# Designing a minibinder against anthranilate synthase component 2

The site on anthranilate synthase component 2 from Leptospira biflexa poses a problem of mixed chemistry. It consists mostly of loops, where exposed backbone groups, histidines and acidic side chains lie among aromatic rings. A binder must cover the nonpolar surfaces while replacing the hydrogen bonds that polar groups otherwise make with water.

Target sequence: MKVLILDNYDSFTFNLYQIVGEILEEREKPFQLDVIRNDEKPFEWIKSANYDKIIISPGPGHPADPAYFGVSADILKELGKTPPVLGICLGMQGMATVFGGEVVRANIAMHGKLSPIEHDGKGVFSGLTQGIEIMRYHSLVAKEISLPNDLEITARVSAGEGKGEIMGLRHKSLKIEGVQFHPESFGSEEGKCLLRNFINS

Starting minibinder, 74 residues: NEEEIKKKAKEYLEEMSKLFEELEKKIIDEDDERASADMYFLIFEKDGKHYIAFFMYFLSKGKIIEYIITFRLN

Backbone model:
């Protein structure tokens, strides 16, 4: 299996690399795991490399700004039928933007507490516990009323401050999923299980 | 033990959440609709010790400011 982590200049991409590498080792088959920064190779190179799975990393900035998102936008726009794509944090926000939705600053700062999520139990959420607590410290949110019909909401904050805030998206016809939180930062098996679901999908 | 590690990690989460709020107010220009802020953390093991690293990203008026803050949990 040939997997790409497209790095949006995330300071801890190596940790994501290690976790995905562990999942690939569990499969007991030959694999290749590449890390490529979003401005390192042209889109045509990535397309012709024939990856089986692509993960778009977290990173700074706004997904509508090519200076911060690079070829990640082209991957979301042009791929996802083959190969499947998972967007993490900035990557999910890019999913919203690329398909015609808006990513805006939250009107209320969301700070200091873990928030439980509810999810649809499908795709990357298959077999995951309901009410998993995640940290919410992202100032950018996908604006729900702007979301195109092509996207469905797969997870939300289930209780407390910020209840209803979008935590997951899935494309209805393409194999593209996104999560607003960081599964690689979970201290529990649940975050690794989410990434395993993607790799084994 | 694992429960003590988790308890200490939660204490650091609360403390860093307060710091993040203070930094966001100081760094982020309310007039900049493209401004963004994000924080996340990782727990990792090195040489039998557990650590928590916090990553804070701020973008305001085209300038990125990053903080990486690490604590030992045991």

The starting binder meets the site with its first helix, three strands and nearby loops. All structures and outcomes here are computed predictions, untested by experiment. Each variant is made from, and compared with, the best design so far, called the template.

## 1. E33G/A35Q/Y40N

E33G/A35Q/Y40N scores below the template and is dropped. In the template, loop residues Glu33 and Ala35 only graze the target, while Tyr40 in strand 1 hydrogen-bonds to target Asp10 and rests against His182. The shorter asparagine may fail to reach these partners, but the variant has no reliable placement to confirm this.

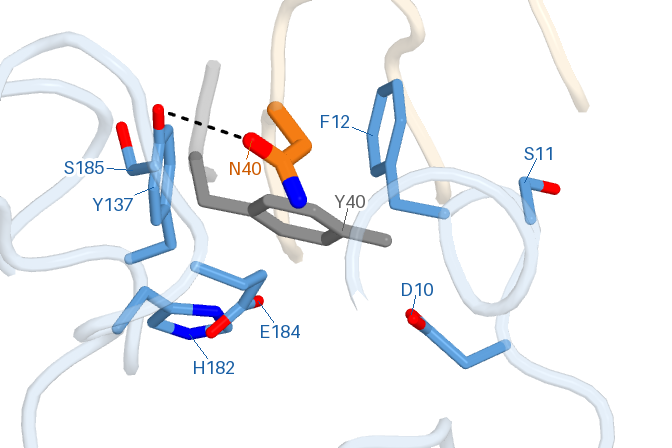
Y40N near target Asp10 and His182, with the old side chain gray, the new one orange and target residues blue. Each close-up shows one of several predicted models, with close polar atoms joined by dashes; only those that persist from model to model count as bonds in the text.

## 2. L42K/F44I

L42K/F44I is predicted to be neutral, so the template stays. In strand 1, Leu42 touches target Phe12, Asn15 and Ser185, while Phe44 makes no persistent contact. The new contacts are uncertain, leaving the apparent tolerance of lysine unexplained.

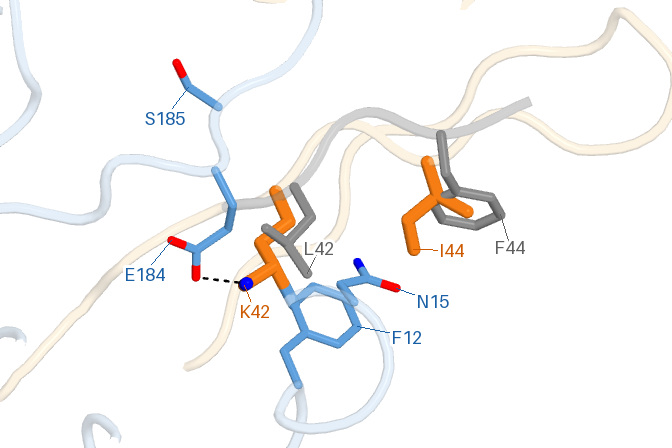
L42K/F44I with target Phe12, Asn15, Glu184 and Ser185.

## 3. E21N/E30Y/I64Y

E21N/E30Y/I64Y is predicted to boost binding and becomes the template. In the helix, Glu21 lies against target His111, whereas Asn21 hydrogen-bonds to the backbone of target Met110. Loop residue Tyr30 trades a backbone hydrogen bond to target Arg105 for packing against it, a pairing that suits an aromatic ring. In strand 3, Tyr64 keeps the isoleucine's contact with target Pro60 but loses Tyr68. No single change can be credited.

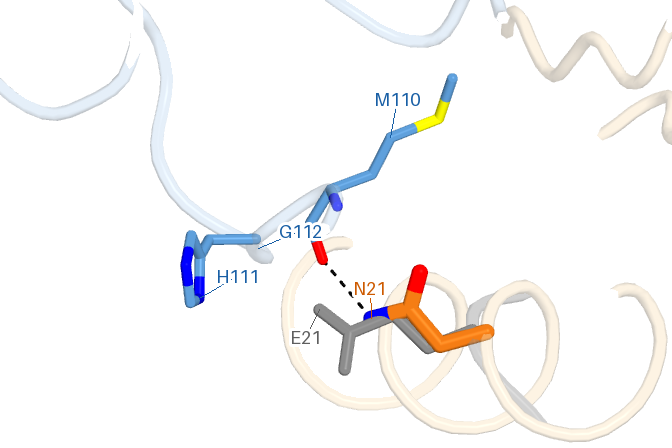
E21N beside target Met110, His111 and Gly112.

## 4. R34F/S36D/M39V

With R34F/S36D/M39V, predicted binding is much weaker, and the template stays. Its Arg34 touches target His62, Ser36 hydrogen-bonds to the backbone of target Gly61, and Met39 pairs backbone to backbone with target Tyr137. The variant cannot be placed reliably. Disturbing several contacts in and just before strand 1 plausibly unseats it.

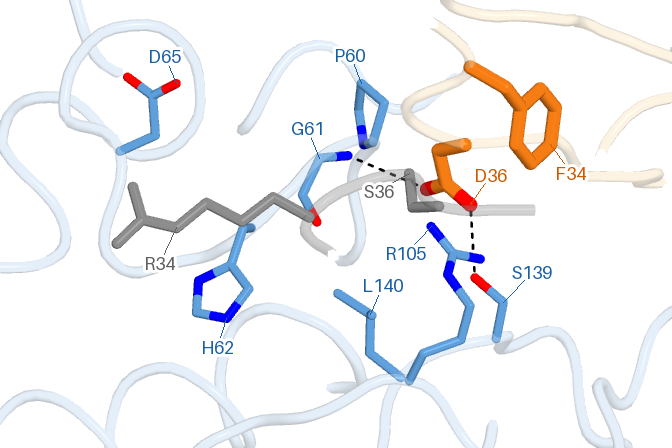
S36D and R34F near target Gly61, His62 and Leu140.

## 5. S36H/M39I

S36H/M39I is computed to be unfavorable and is discarded. The small Ser36 fits against target Gly61 and Leu140, and the flexible Met39 lies along target Tyr137. A bulky histidine or branched isoleucine may fit poorly here, although no dependable structure shows it.

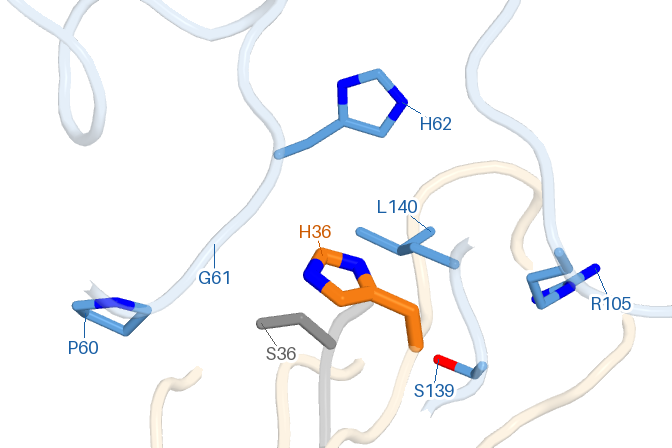
S36H with target Gly61, Ser139 and Leu140.

## 6. R34Y/L59R

R34Y/L59R scores far below the template, which is retained. The changes replace the arginine touching target His62 and put a charge where Leu59, in strand 2, meets target Tyr68. The resulting geometry is unresolved. As in variant 4, an aromatic residue at position 34 accompanies a large loss, but neither variant isolates it.

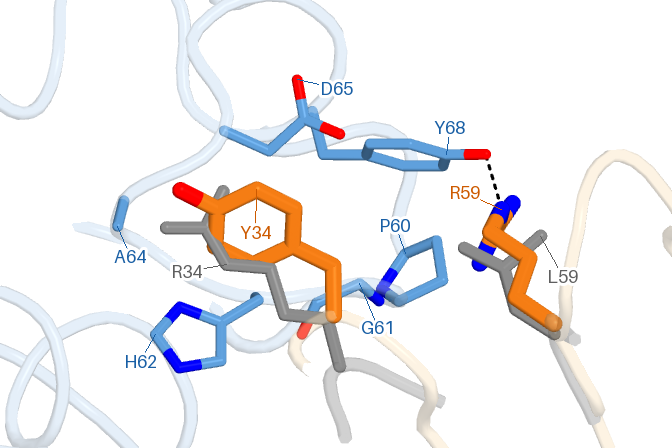
L59R and R34Y near target His62, Asp65 and Tyr68.

## 7. S36T

S36T leaves predicted binding about the same and is not kept. Threonine preserves the contact with target Leu140 but loses serine's hydrogen bond to Gly61. Other contacts rearrange, with binder Asn21 switching from target Met110 to His111. The Gly61 bond thus appears dispensable, at least with a small hydroxyl side chain in place.

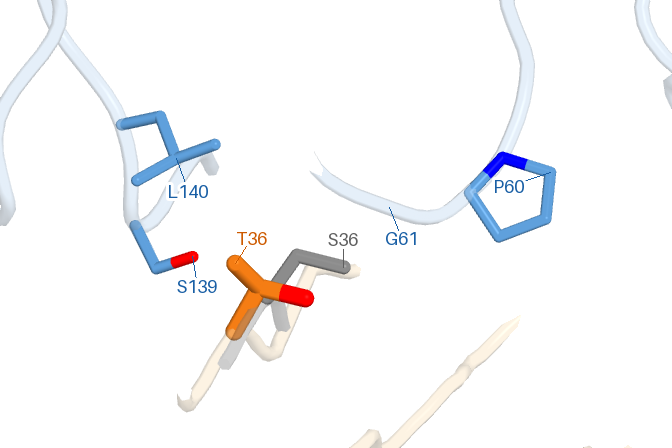
S36T beside target Gly61 and Leu140.

## 8. S17Y/D32E/D38H

S17Y/D32E/D38H is predicted to be deleterious and is dropped. In the template, helix residue Ser17 hydrogen-bonds to target Tyr137, the backbone of loop residue Asp32 bonds to target Arg105, and Asp38 in strand 1 touches target His138. Each replacement is larger, so crowding is possible, but the variant's position is too uncertain to tell.

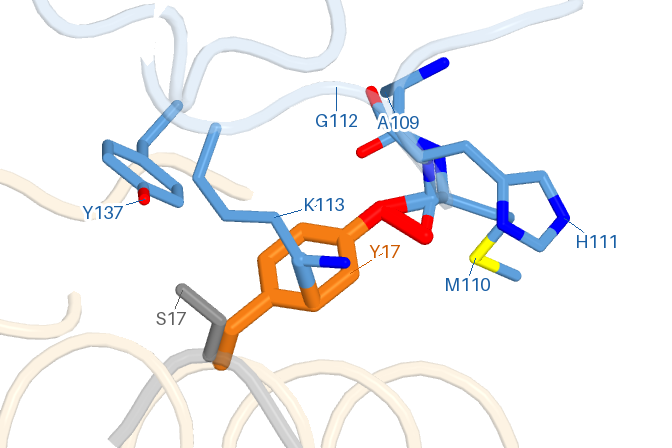
S17Y near target His111, Gly112 and Tyr137.

## 9. Y40E

Y40E scores slightly above the template and is carried forward. Glutamate gives up tyrosine's hydrogen bond to target Asp10, forms one to His182, and still touches Phe12. Nearby, binder Asp38 gains a bond to the backbone of target His138. The new carboxylate also sits close to target Asp10 and Glu184, and repulsion may explain why the gain is small.

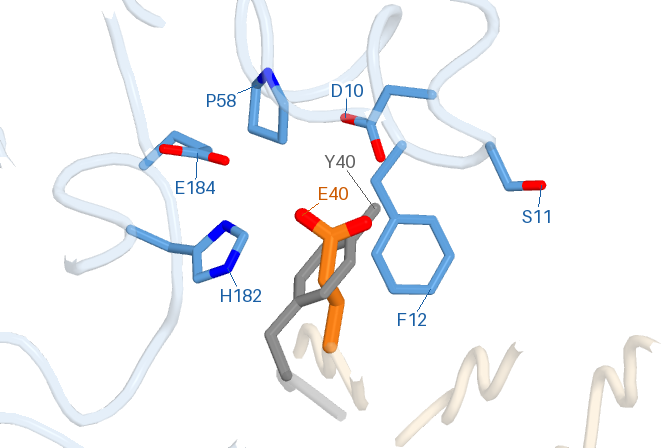
Y40E among target Asp10, Phe12, His182 and Glu184.

## 10. S17Y

On its own, S17Y is predicted to diminish binding, so serine stays. The ring spreads over target Gly112, Met135 and Tyr137, but serine's hydrogen bond to Tyr137 disappears. Binder Asp38 also loses its bonds to target His138 and His182, and binder Met39 loses its packing with Tyr137. Extra bulk on the helix seems to disturb strand 1.

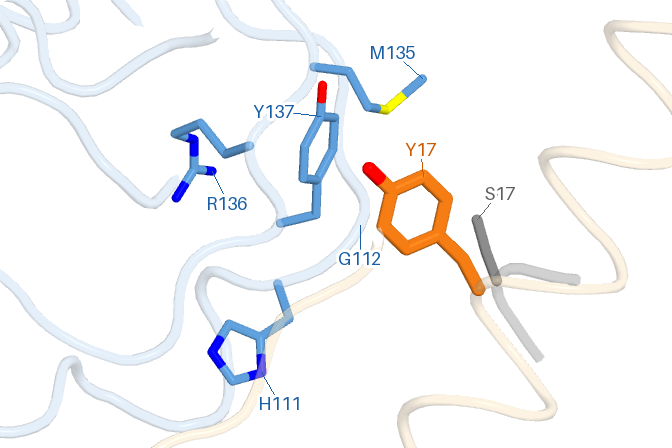
S17Y with target Gly112, Met135 and Tyr137.

## 11. F41A/T70I

F41A/T70I is computed to be highly favorable and becomes the template. Phe41 in strand 1 leans on target Tyr137, whereas Ala41 touches target Met135 and makes backbone hydrogen bonds to Ser185 and Phe186. Binder Ala9 also gains contact with Phe186. Removing the ring probably lets the strand settle against this target loop. Position 70 in strand 3 has no lasting target contact before or after, though an effect through the binder's fold cannot be excluded.

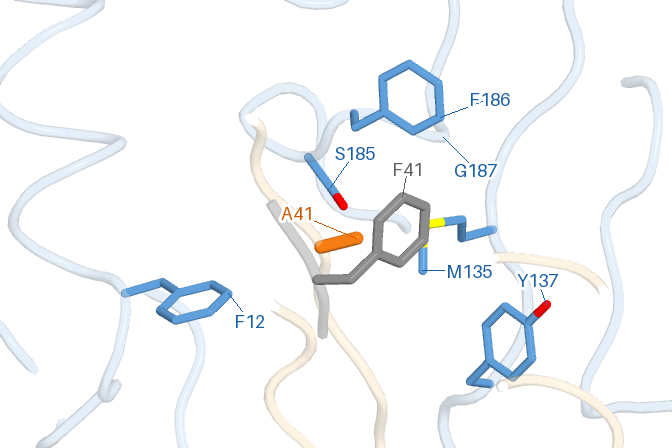
F41A near target Met135, Tyr137, Ser185 and Phe186.

## 12. D38Y/E40T

D38Y/E40T scores about level with the template and is not adopted. Both original acids hydrogen-bond to target His182. Tyr38 instead bonds to target Asp10 and covers Gly59 and Pro60, while Thr40 retains only target Phe12. The binder shifts, and its helix gains contacts with target Gly112 and Leu114 as Ser17 and Phe20 leave target Tyr137. Gains and losses apparently cancel.

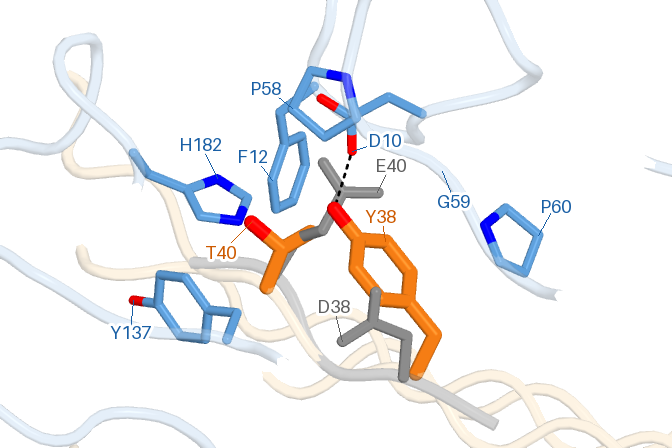
D38Y/E40T near target Asp10, Pro60 and His182, with the old binder laid onto the new pose.

## 13. A35I/A41T/F55H

Predicted binding is far weaker for A35I/A41T/F55H, and the template stands. Ile35 reaches target Arg105 but lacks alanine's backbone bond to Ser139. Thr41 bonds to target Ser185 without the backbone pairing to Phe186. In strand 2, His55 keeps phenylalanine's contacts with target Ser11 and Phe12 and adds a hydrogen bond to Ser11. The lost backbone bonds may outweigh these additions.

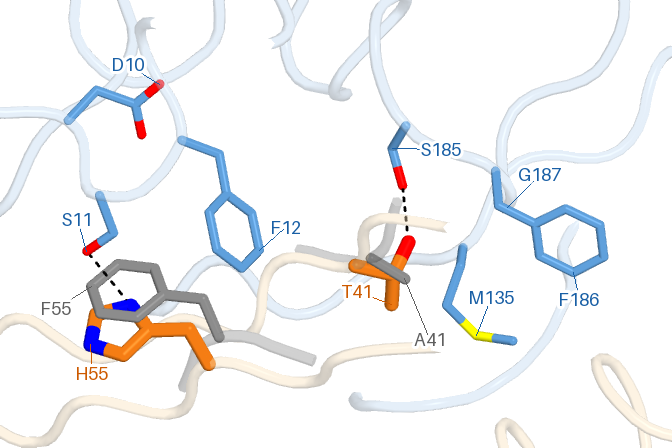
A41T and F55H with target Ser11, Phe12, Ser185 and Phe186.

## 14. A41P/F55A/L59F

A41P/F55A/L59F is predicted to be strongly deleterious and is discarded. Pro41 touches target Tyr137 and Phe186 but loses both of alanine's backbone bonds, consistent with proline's missing amide hydrogen and constrained shape. Ala55 keeps target Phe12 but loses Ser11, while Phe59 extends from target Tyr68 to Pro60 and Gly61. Proline is a plausible cause, though it is not tested alone.

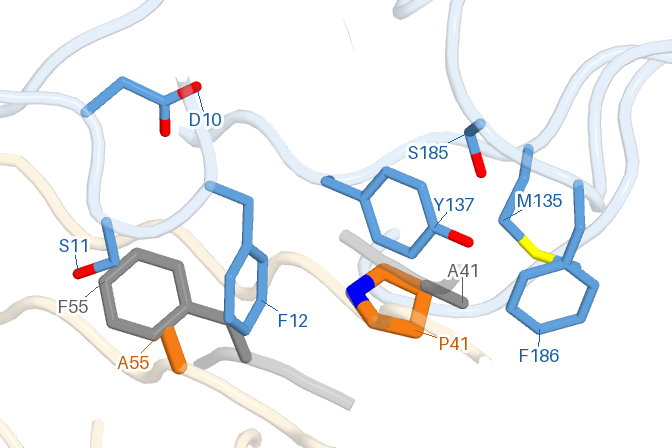
A41P and F55A near target Phe12, Tyr137, Ser185 and Phe186.

## The final design and what the target favors

The best design is variant 11, which carries E21N/E30Y/Y40E/F41A/I64Y/T70I. It scores far above the start, and its predicted interface is moderately confident.

Final sequence: NEEEIKKKAKEYLEEMSKLFNELEKKIIDYDDERASADMEALIFEKDGKHYIAFFMYFLSKGKYIEYIIIFRLN

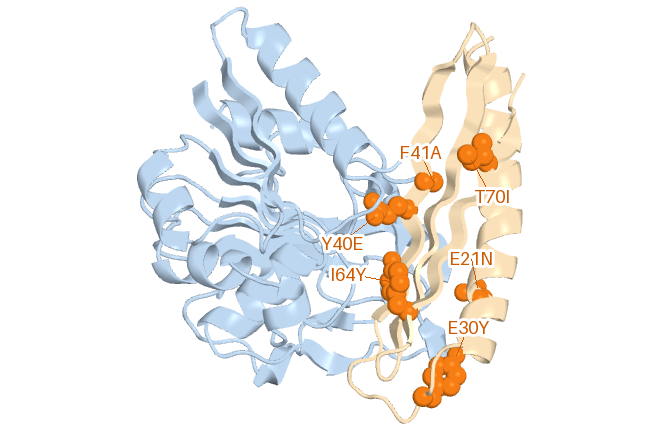
The final complex, with the target pale blue, the binder pale orange and side chains that differ from the start as orange spheres.

The predictions favor a binder whose first strand hydrogen-bonds to the target through its backbone, with Ala37 at target Ser139 and Ala41 at target Ser185 and Phe186. They favor a small residue at position 41 and accept serine or threonine at 36. Binder Asp38 and Glu40 suit target His182, although a tyrosine and threonine pair does about as well in a shifted pose.

Around this strand, the favored design sets Ser17, Phe20 and Met39 against target Tyr137, and Tyr30 against target Arg105. Its nonpolar Leu42 and Phe55 cover target Phe12, Tyr57 and Tyr64 cover target Pro60, and Leu59 meets target Tyr68.

The predictions most directly disfavor tyrosine at binder position 17. With less certainty, because the changes come in groups, they also argue against aromatics at 34, aspartate or histidine at 36, β-branched residues at 39, threonine or proline at 41, and replacing Phe55 or Leu59.